The starting design is a 63-residue minibinder against a putative pre-16S rRNA nuclease from Bacteroidota. All structures and binding effects described here come from model predictions and are not experimental findings.

Target sequence: MGRVLAIDYGQKRVGIAVSDLLHISANGLTTLSVNEVFPFLEKYLVQENVESIVVGFPRQMNGKESESMKYIRPFVTKLSLKFPQIELIYEDERFTSVLAHKTMLEGGLKKKDRQNKALVDKISATIILQSYLESVRYKNNRNT

Starting design: MSEAEARAIIERAEREFARIDEYDEAERLLVAVLKANPDFTEDNIINLFLAFHRWYKAWEARQ

Structure prediction before any mutation:
């Protein structure tokens, strides 16, 4: 069994989370600039056993496609071409990114704005991944 | 704050989420827990959000 990676791909910043080998828990890994994503993946996928990548597909709360899809689609296309051996999984994230920003700002995080943005990106990626892992576990537990 | 203390706070928050039927009330609880625990680490904050997200998925399914 290989790890599952999750990517919350933004215009400027990209949040990344990774699972354990047993697919139980999601953990925040890093926040990257968009320029750093493919160099990171080329290295990480050699060093670690990754079986699949979950990509968040953001939607507005009304269900409409987010404007961010204009840059997410080219990213996903490049990802599929560059790593054809890796299964790509798409997860609806309309809830996670918007809520994480609002709640953290209202929670009064005491750190610098730059660190807060990176934390929000990691939280978003982690929630995407954990939601995916729990959906798979639910399907597998239908026999109990 | 120890990991055990933070885990206990988050577990209690999750039990409180389970008693809530309204989205806005659950969101207010999430914010209140964050405000009450300024010493939460990044992992603590993530785990709290995951607890809220489990509530949210259950709430969404009932709509």
């Amino acid at each position: 069994m290989g790890r599952v990676l999750a990517i919350d791909y933004g215009q400027k910043r990209v949040g990344i989370a990774v699972s354990d080998l047993l697919h139980i828990s999601a953990n925040g890994l890093t926040t990257l600039s968009v320029n750093e994503v493919f160099p990171f993946l080329e290295k990480y996928l050699v060093q670690e056993n990754v079986e699949s990548i979950v990509v968040g597909f953001p939607r507005q709360m009304n269900g409409k496609e987010s404007e961010s899809m204009k840059y997410i689609r080219p990213f996903v296309t490049k990802l599929s071409l560059k790593f054809p051996q890796i299964e790509l999984i798409y997860e609806d994230e309309r809830f996670t990114s918007v809520l994480a920003h609002k709640t953290m700002l209202e929670g009064g995080l005491k750190k610098k704005d730059r660190q807060n943005k990176a934390l929000v990106d990691k939280i978003s990626a982690t929630i995407i991944l954990q939601s995916y892992l729990e959906s798979v576990r639910y399907k597998n537990n239908r026999n109990t | 704050m120890s990991e055990a203390e933070a885990r206990a706070i988050i577990e209690r928050a999750e039990r409180e989420f389970a008693r809530i039927d309204e989205y806005d009330e659950a969101e207010r609880l999430l914010v209140a827990v964050l405000k009450a625990n300024p010493d939460f680490t990044e992992d603590n904050i993530i785990n709290l959000f995951l607890a809220f997200h489990r509530w949210y998925k259950a709430w969404e399914a009932r709509q």

The binder meets a largely helical surface with its second and third helices. On helix 2, Leu30, Val31 and Leu34 gather around the target's Thr103. On helix 3, Ile46, Phe49, Leu50, Phe52 and His53 cover a mostly nonpolar patch that includes the target's Phe95, Met104, Ile123 and Ile127. Salt bridges flank these contacts.

## Positions 27 and 42

The first mutant has aspartate in place of Glu27 and arginine in place of Glu42. These binder glutamates form salt bridges with the target's Lys102 and Lys122, respectively.

The mutant is predicted to bind far worse, and no reliable pose emerges. Arginine probably repels the target lysine, and aspartate may be too short for its partner, but the two effects cannot be separated.

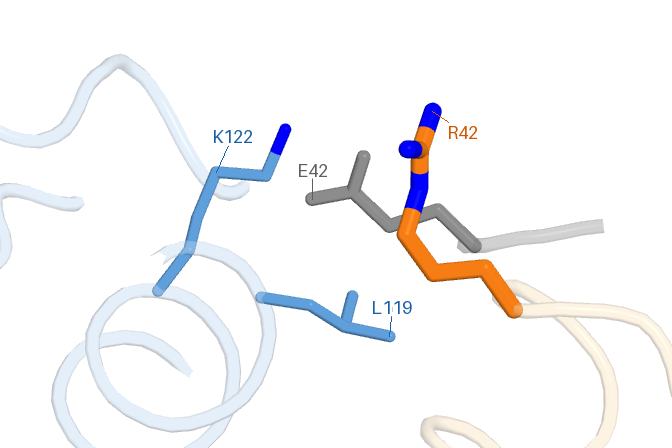
Arginine (orange) in place of binder Glu42 (gray), with target Lys122 and Leu119 (blue). Only one of the repeated predictions is pictured each time, with dashes for its possible hydrogen bonds; only those that persist from model to model count as bonds in the text.

## Position 50

Asparagine goes in place of Leu50, a helix 3 residue lying against the target's Ile127 and Gln130.

Predicted affinity falls. Asn50 keeps the contact with Gln130 but loses Ile127, suggesting that a short polar side chain gives up packing without reaching a hydrogen-bond partner.

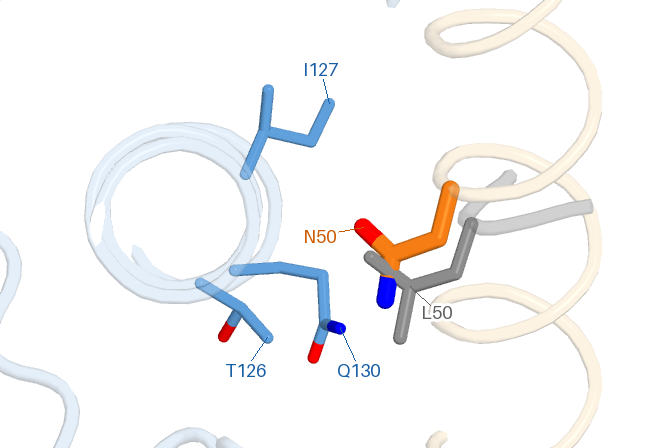
Asparagine in place of binder Leu50, beside target Thr126, Ile127 and Gln130.

## Positions 42 and 50

This mutant carries aspartate in place of Glu42, which touches the target's Leu119 and Lys122, and lysine in place of Leu50, which rests on its Ile127 and Gln130.

The pair is predicted to boost binding, and both swaps are carried forward. Asp42 stays against Leu119 but forms its salt bridge with the target's Lys111. Lys50 lies along the target's Thr126 and Gln130, hydrogen-bonding to Gln130 and to the backbone of target Ala26. Lysine's long stem and charged tip may suit this partly polar spot, though either swap could account for the gain.

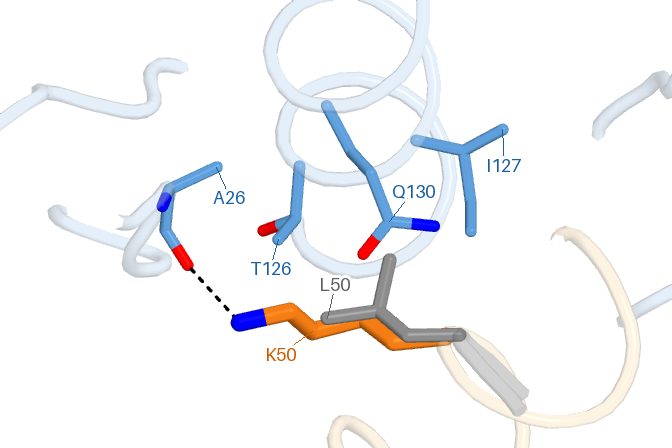
Lysine in place of binder Leu50, with target Ala26, Thr126, Ile127 and Gln130.

## Positions 30 and 54

Threonine in place of Leu30 accompanies glutamine in place of Arg54. In the best design so far, Leu30 contacts the target's Thr103, while Arg54 only grazes its Gln130 and Glu134.

Predicted affinity is essentially unchanged, and neither swap is kept. Thr30 still meets Thr103, and Gln54 hydrogen-bonds to Glu134. Both positions may tolerate substitution, or their effects may cancel.

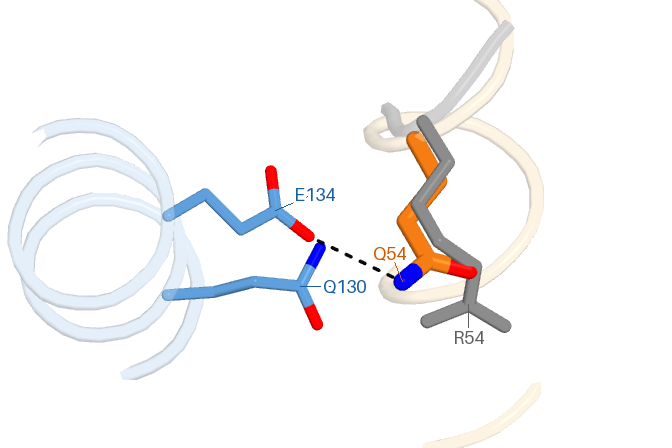
Glutamine in place of binder Arg54, near target Gln130 and Glu134.

## Position 46

The next swap is phenylalanine in place of Ile46, which sits on helix 3 against the target's Leu119, Lys122 and Thr126.

It is predicted to diminish binding sharply, leaving no dependable pose. The site may be closely fitted to isoleucine's shape, with little room for a rigid ring.

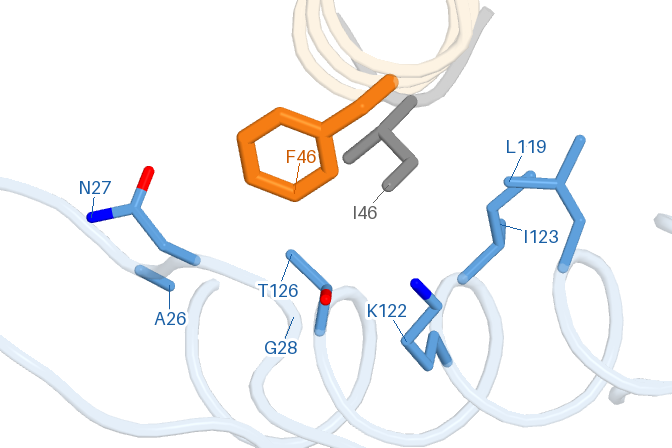
Phenylalanine in place of binder Ile46, amid target residues including Leu119, Lys122, Ile123 and Thr126.

## Position 23

Valine is introduced in place of Tyr23, a helix 2 residue that just brushes the target's Leu99.

The mutant is predicted to bind about as well as the best design so far and is not retained. Val23 makes no lasting target contact, so the ring probably contributes little.

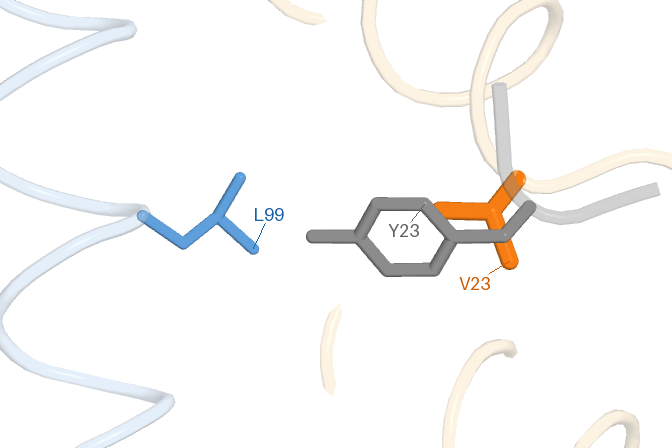
Valine in place of binder Tyr23, with target Leu99.

## Position 49

Here isoleucine stands in place of Phe49, whose ring nestles among the target's Phe95, Ala100, Met104 and Ile123.

Predicted affinity falls. Ile49 keeps Ile123 and picks up the target's Leu99 and Ile127, but loses Phe95, Ala100 and Met104. The binder's Glu27 and Val31 also leave target Thr103. A smaller, branched side chain seems to fill this hydrophobic pocket less well.

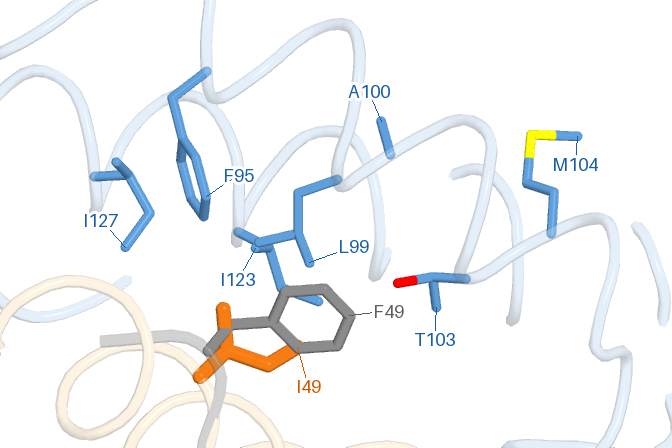
Isoleucine in place of binder Phe49, among target residues including Phe95, Ala100, Met104 and Ile123.

## Positions 34 and 50

Alanine in place of Leu34 is combined with isoleucine in place of Lys50. The leucine covers the target's Thr103 and Gly107, and the lysine hydrogen-bonds to its Ala26 and Gln130.

This mutant is predicted to bind worse. Ala34 scarcely reaches Thr103, while Ile50 makes only glancing contacts and neither hydrogen bond. Lost packing and lost polar anchoring are both plausible causes.

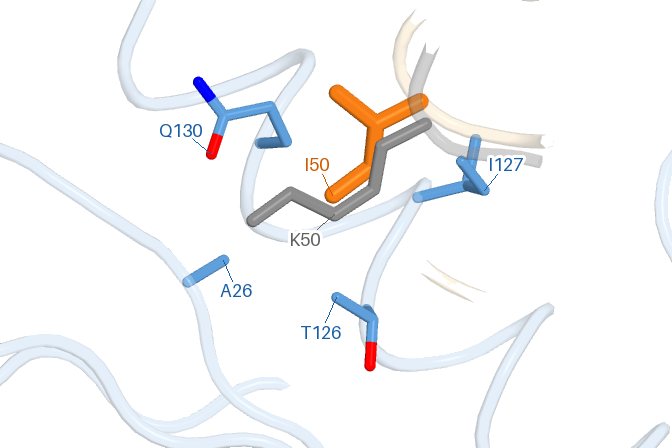
Isoleucine in place of binder Lys50, with target Ala26, Thr126, Ile127 and Gln130.

## Positions 34 and 49

Asparagine goes in place of Leu34, which lies over the target's Thr103 and Gly107, and isoleucine in place of Phe49, which fills the pocket by its Met104.

Predicted affinity falls steeply, and the binder has no clear placement. Ile49 alone costs less, so Asn34 appears to add to the loss, perhaps by putting a polar amide where nonpolar packing is needed.

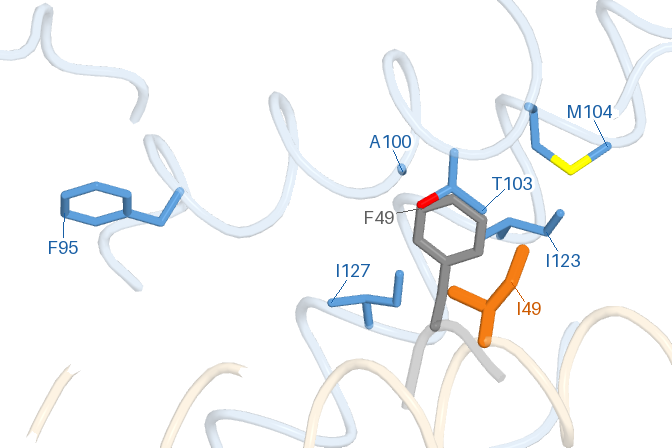
Isoleucine in place of binder Phe49, with target Phe95, Ala100, Thr103, Met104, Ile123 and Ile127.

## Position 46 again

This swap puts leucine in place of Ile46, the binder residue resting on the target's Leu119, Lys122 and Thr126.

The mutant is predicted to bind much worse. Of those contacts, Leu46 retains only Thr126. Leucine matches isoleucine in size but branches farther from the backbone, so this result and the phenylalanine one together point to a need for the right shape.

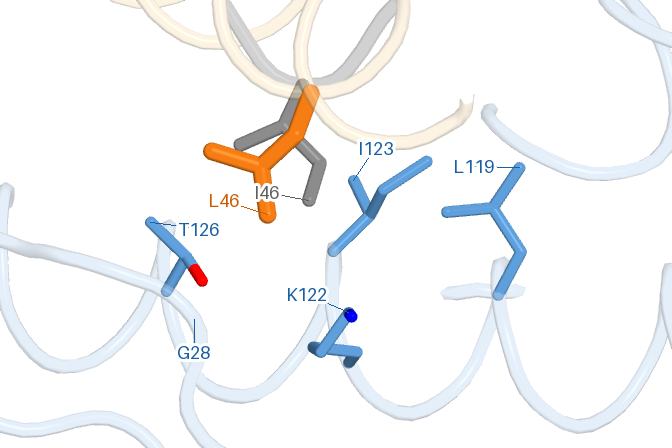
Leucine in place of binder Ile46, near target Leu119, Lys122, Ile123 and Thr126.

## Positions 27 and 50

The mutant has isoleucine in place of Glu27 and arginine in place of Lys50. The glutamate pairs with the target's Lys102 and touches its Thr103, while the lysine engages its Ala26, Thr126 and Gln130.

Together the swaps are predicted to diminish binding greatly. Ile27 cannot form the salt bridge and hardly meets the target. Arg50 keeps the bond to Ala26 but loses Thr126 and Gln130, so positive charge alone may not reproduce lysine's fit. Either change could dominate.

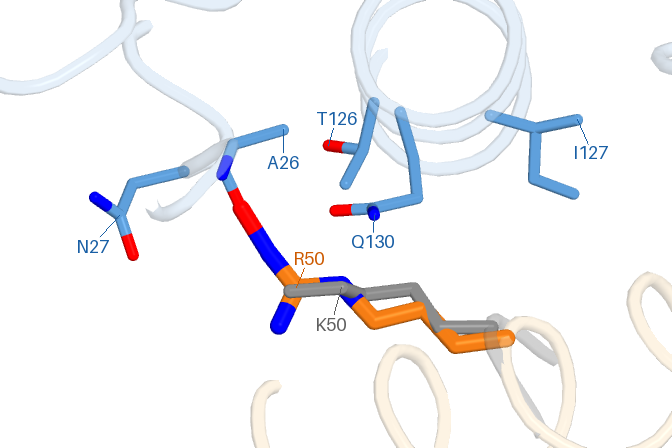
Arginine in place of binder Lys50, with target Ala26, Asn27, Thr126, Ile127 and Gln130.

## Position 52

Tyrosine is placed on helix 3 in place of Phe52, which leans on the target's Phe95.

The mutant is predicted to bind better and becomes the best design so far. Tyr52 packs against the target's Leu99, and binder Arg54 settles against target Glu134. The new hydroxyl has no evident hydrogen-bond partner on the target, so the gain may come from a shift in packing.

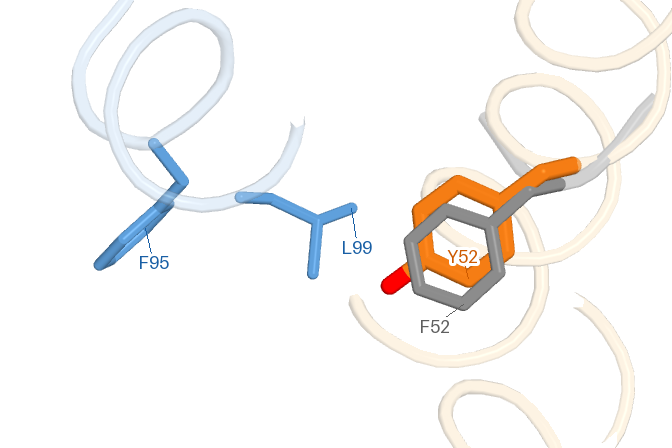
Tyrosine in place of binder Phe52, beside target Phe95 and Leu99.

## Position 22

Aspartate goes in place of Glu22, a binder loop residue with no persistent target contact.

Predicted affinity holds steady, and the swap is not adopted. Asp22 also stays clear of the target, so little effect is expected from a shorter side chain of the same charge.

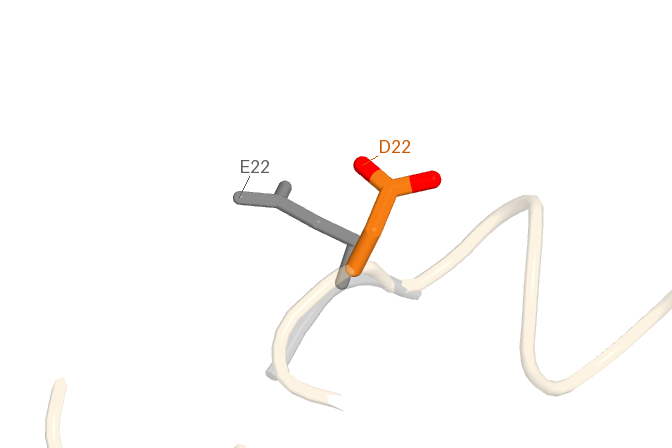
Aspartate in place of binder Glu22, with no target residue close enough to draw.

## Positions 23 and 26

Helix 2 receives lysine in place of Tyr23 and glycine in place of the binder's own Ala26. The tyrosine skims the target's Leu99, and the alanine has no stable target contact.

Predicted affinity rises, and both swaps are kept. Neither new residue holds a target contact, and binder Glu27 loses its salt bridge to target Lys102. The contacts do not explain the improvement.

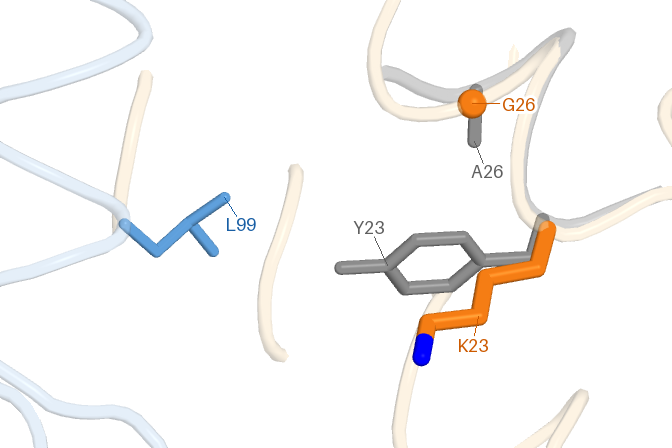
Lysine in place of binder Tyr23 and glycine in place of binder Ala26, with target Leu99.

## Positions 35 and 42

Phenylalanine in place of Lys35 comes with serine in place of Asp42. The lysine lies against the target's Gly107, and the aspartate pairs with its Lys111 and touches its Leu119.

The combination is predicted to bind far worse and yields no trustworthy pose. Serine removes the charge that complements Lys111, and the ring may crowd the target near Gly107, but neither swap is tested alone.

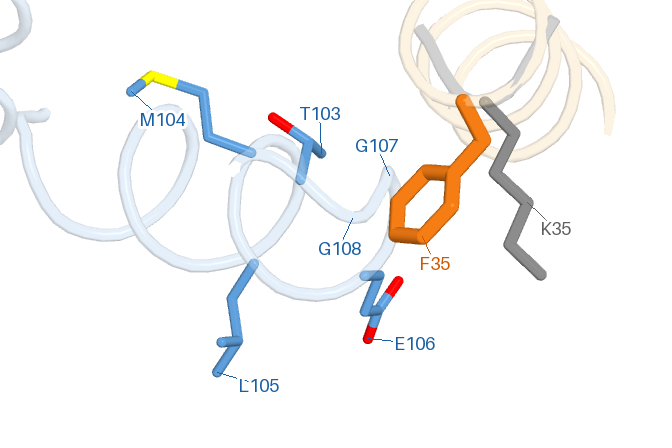
Phenylalanine in place of binder Lys35, overlaid on the earlier design's pose near target Glu106, Gly107 and Gly108.

## Position 52 again

This mutant has methionine in place of Tyr52, which in the best design so far contacts both Phe95 and Leu99 of the target.

The swap is predicted to diminish binding. Met52 keeps only Phe95, and the binder's Phe49 and His53 lose their contacts with that residue. A flexible chain probably supports this cluster less well than tyrosine's flat ring.

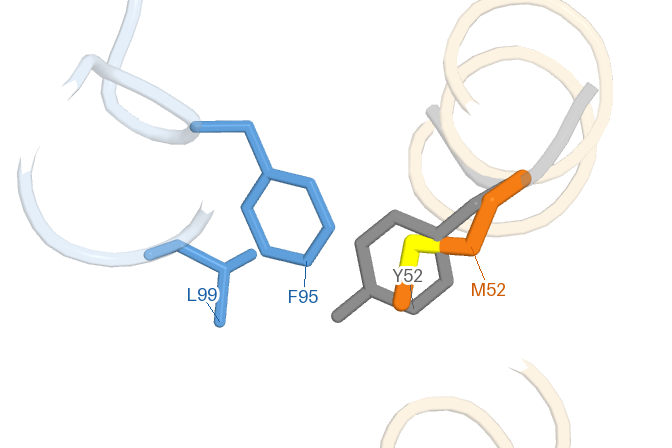
Methionine in place of binder Tyr52, with target Phe95 and Leu99.

## The resulting design

The overall best design carries Lys23, Gly26, Asp42, Lys50 and Tyr52. It is predicted to bind far better than the starting design, and its interface is modelled with confidence.

Final sequence: MSEAEARAIIERAEREFARIDEKDEGERLLVAVLKANPDFTDDNIINLFKAYHRWYKAWEARQ

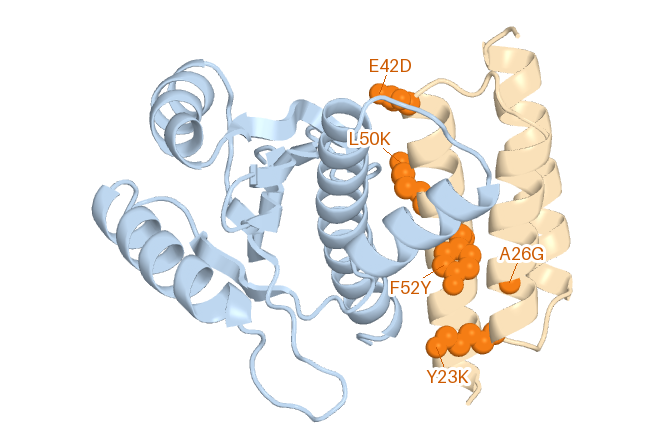
The final complex, with the target in pale blue, the binder in pale orange and side chains that differ from the start as orange spheres.

Against this target, the predictions favor a closely fitted hydrophobic core on binder helix 3. That means isoleucine at 46 against target Leu119, Lys122 and Thr126, phenylalanine at 49 in the pocket by target Met104, and tyrosine at 52 beside target Phe95 and Leu99. On helix 2, leucine at 34 appears to suit the surface around target Thr103.

Around that core, they favor an acidic residue at binder position 42, near the target's lysines, and a lysine at 50 that reaches the target's Ala26 backbone and Gln130. Both preferences rest on paired swaps. Binder positions 22, 23, 30 and 54 seem more permissive.

The swaps to avoid are leucine or phenylalanine at 46, isoleucine at 49, asparagine at 50 and methionine at 52, each of which lowers predicted affinity on its own. Paired swaps also argue, less directly, against a small or polar residue at 34 and against removing the negative charge at 42.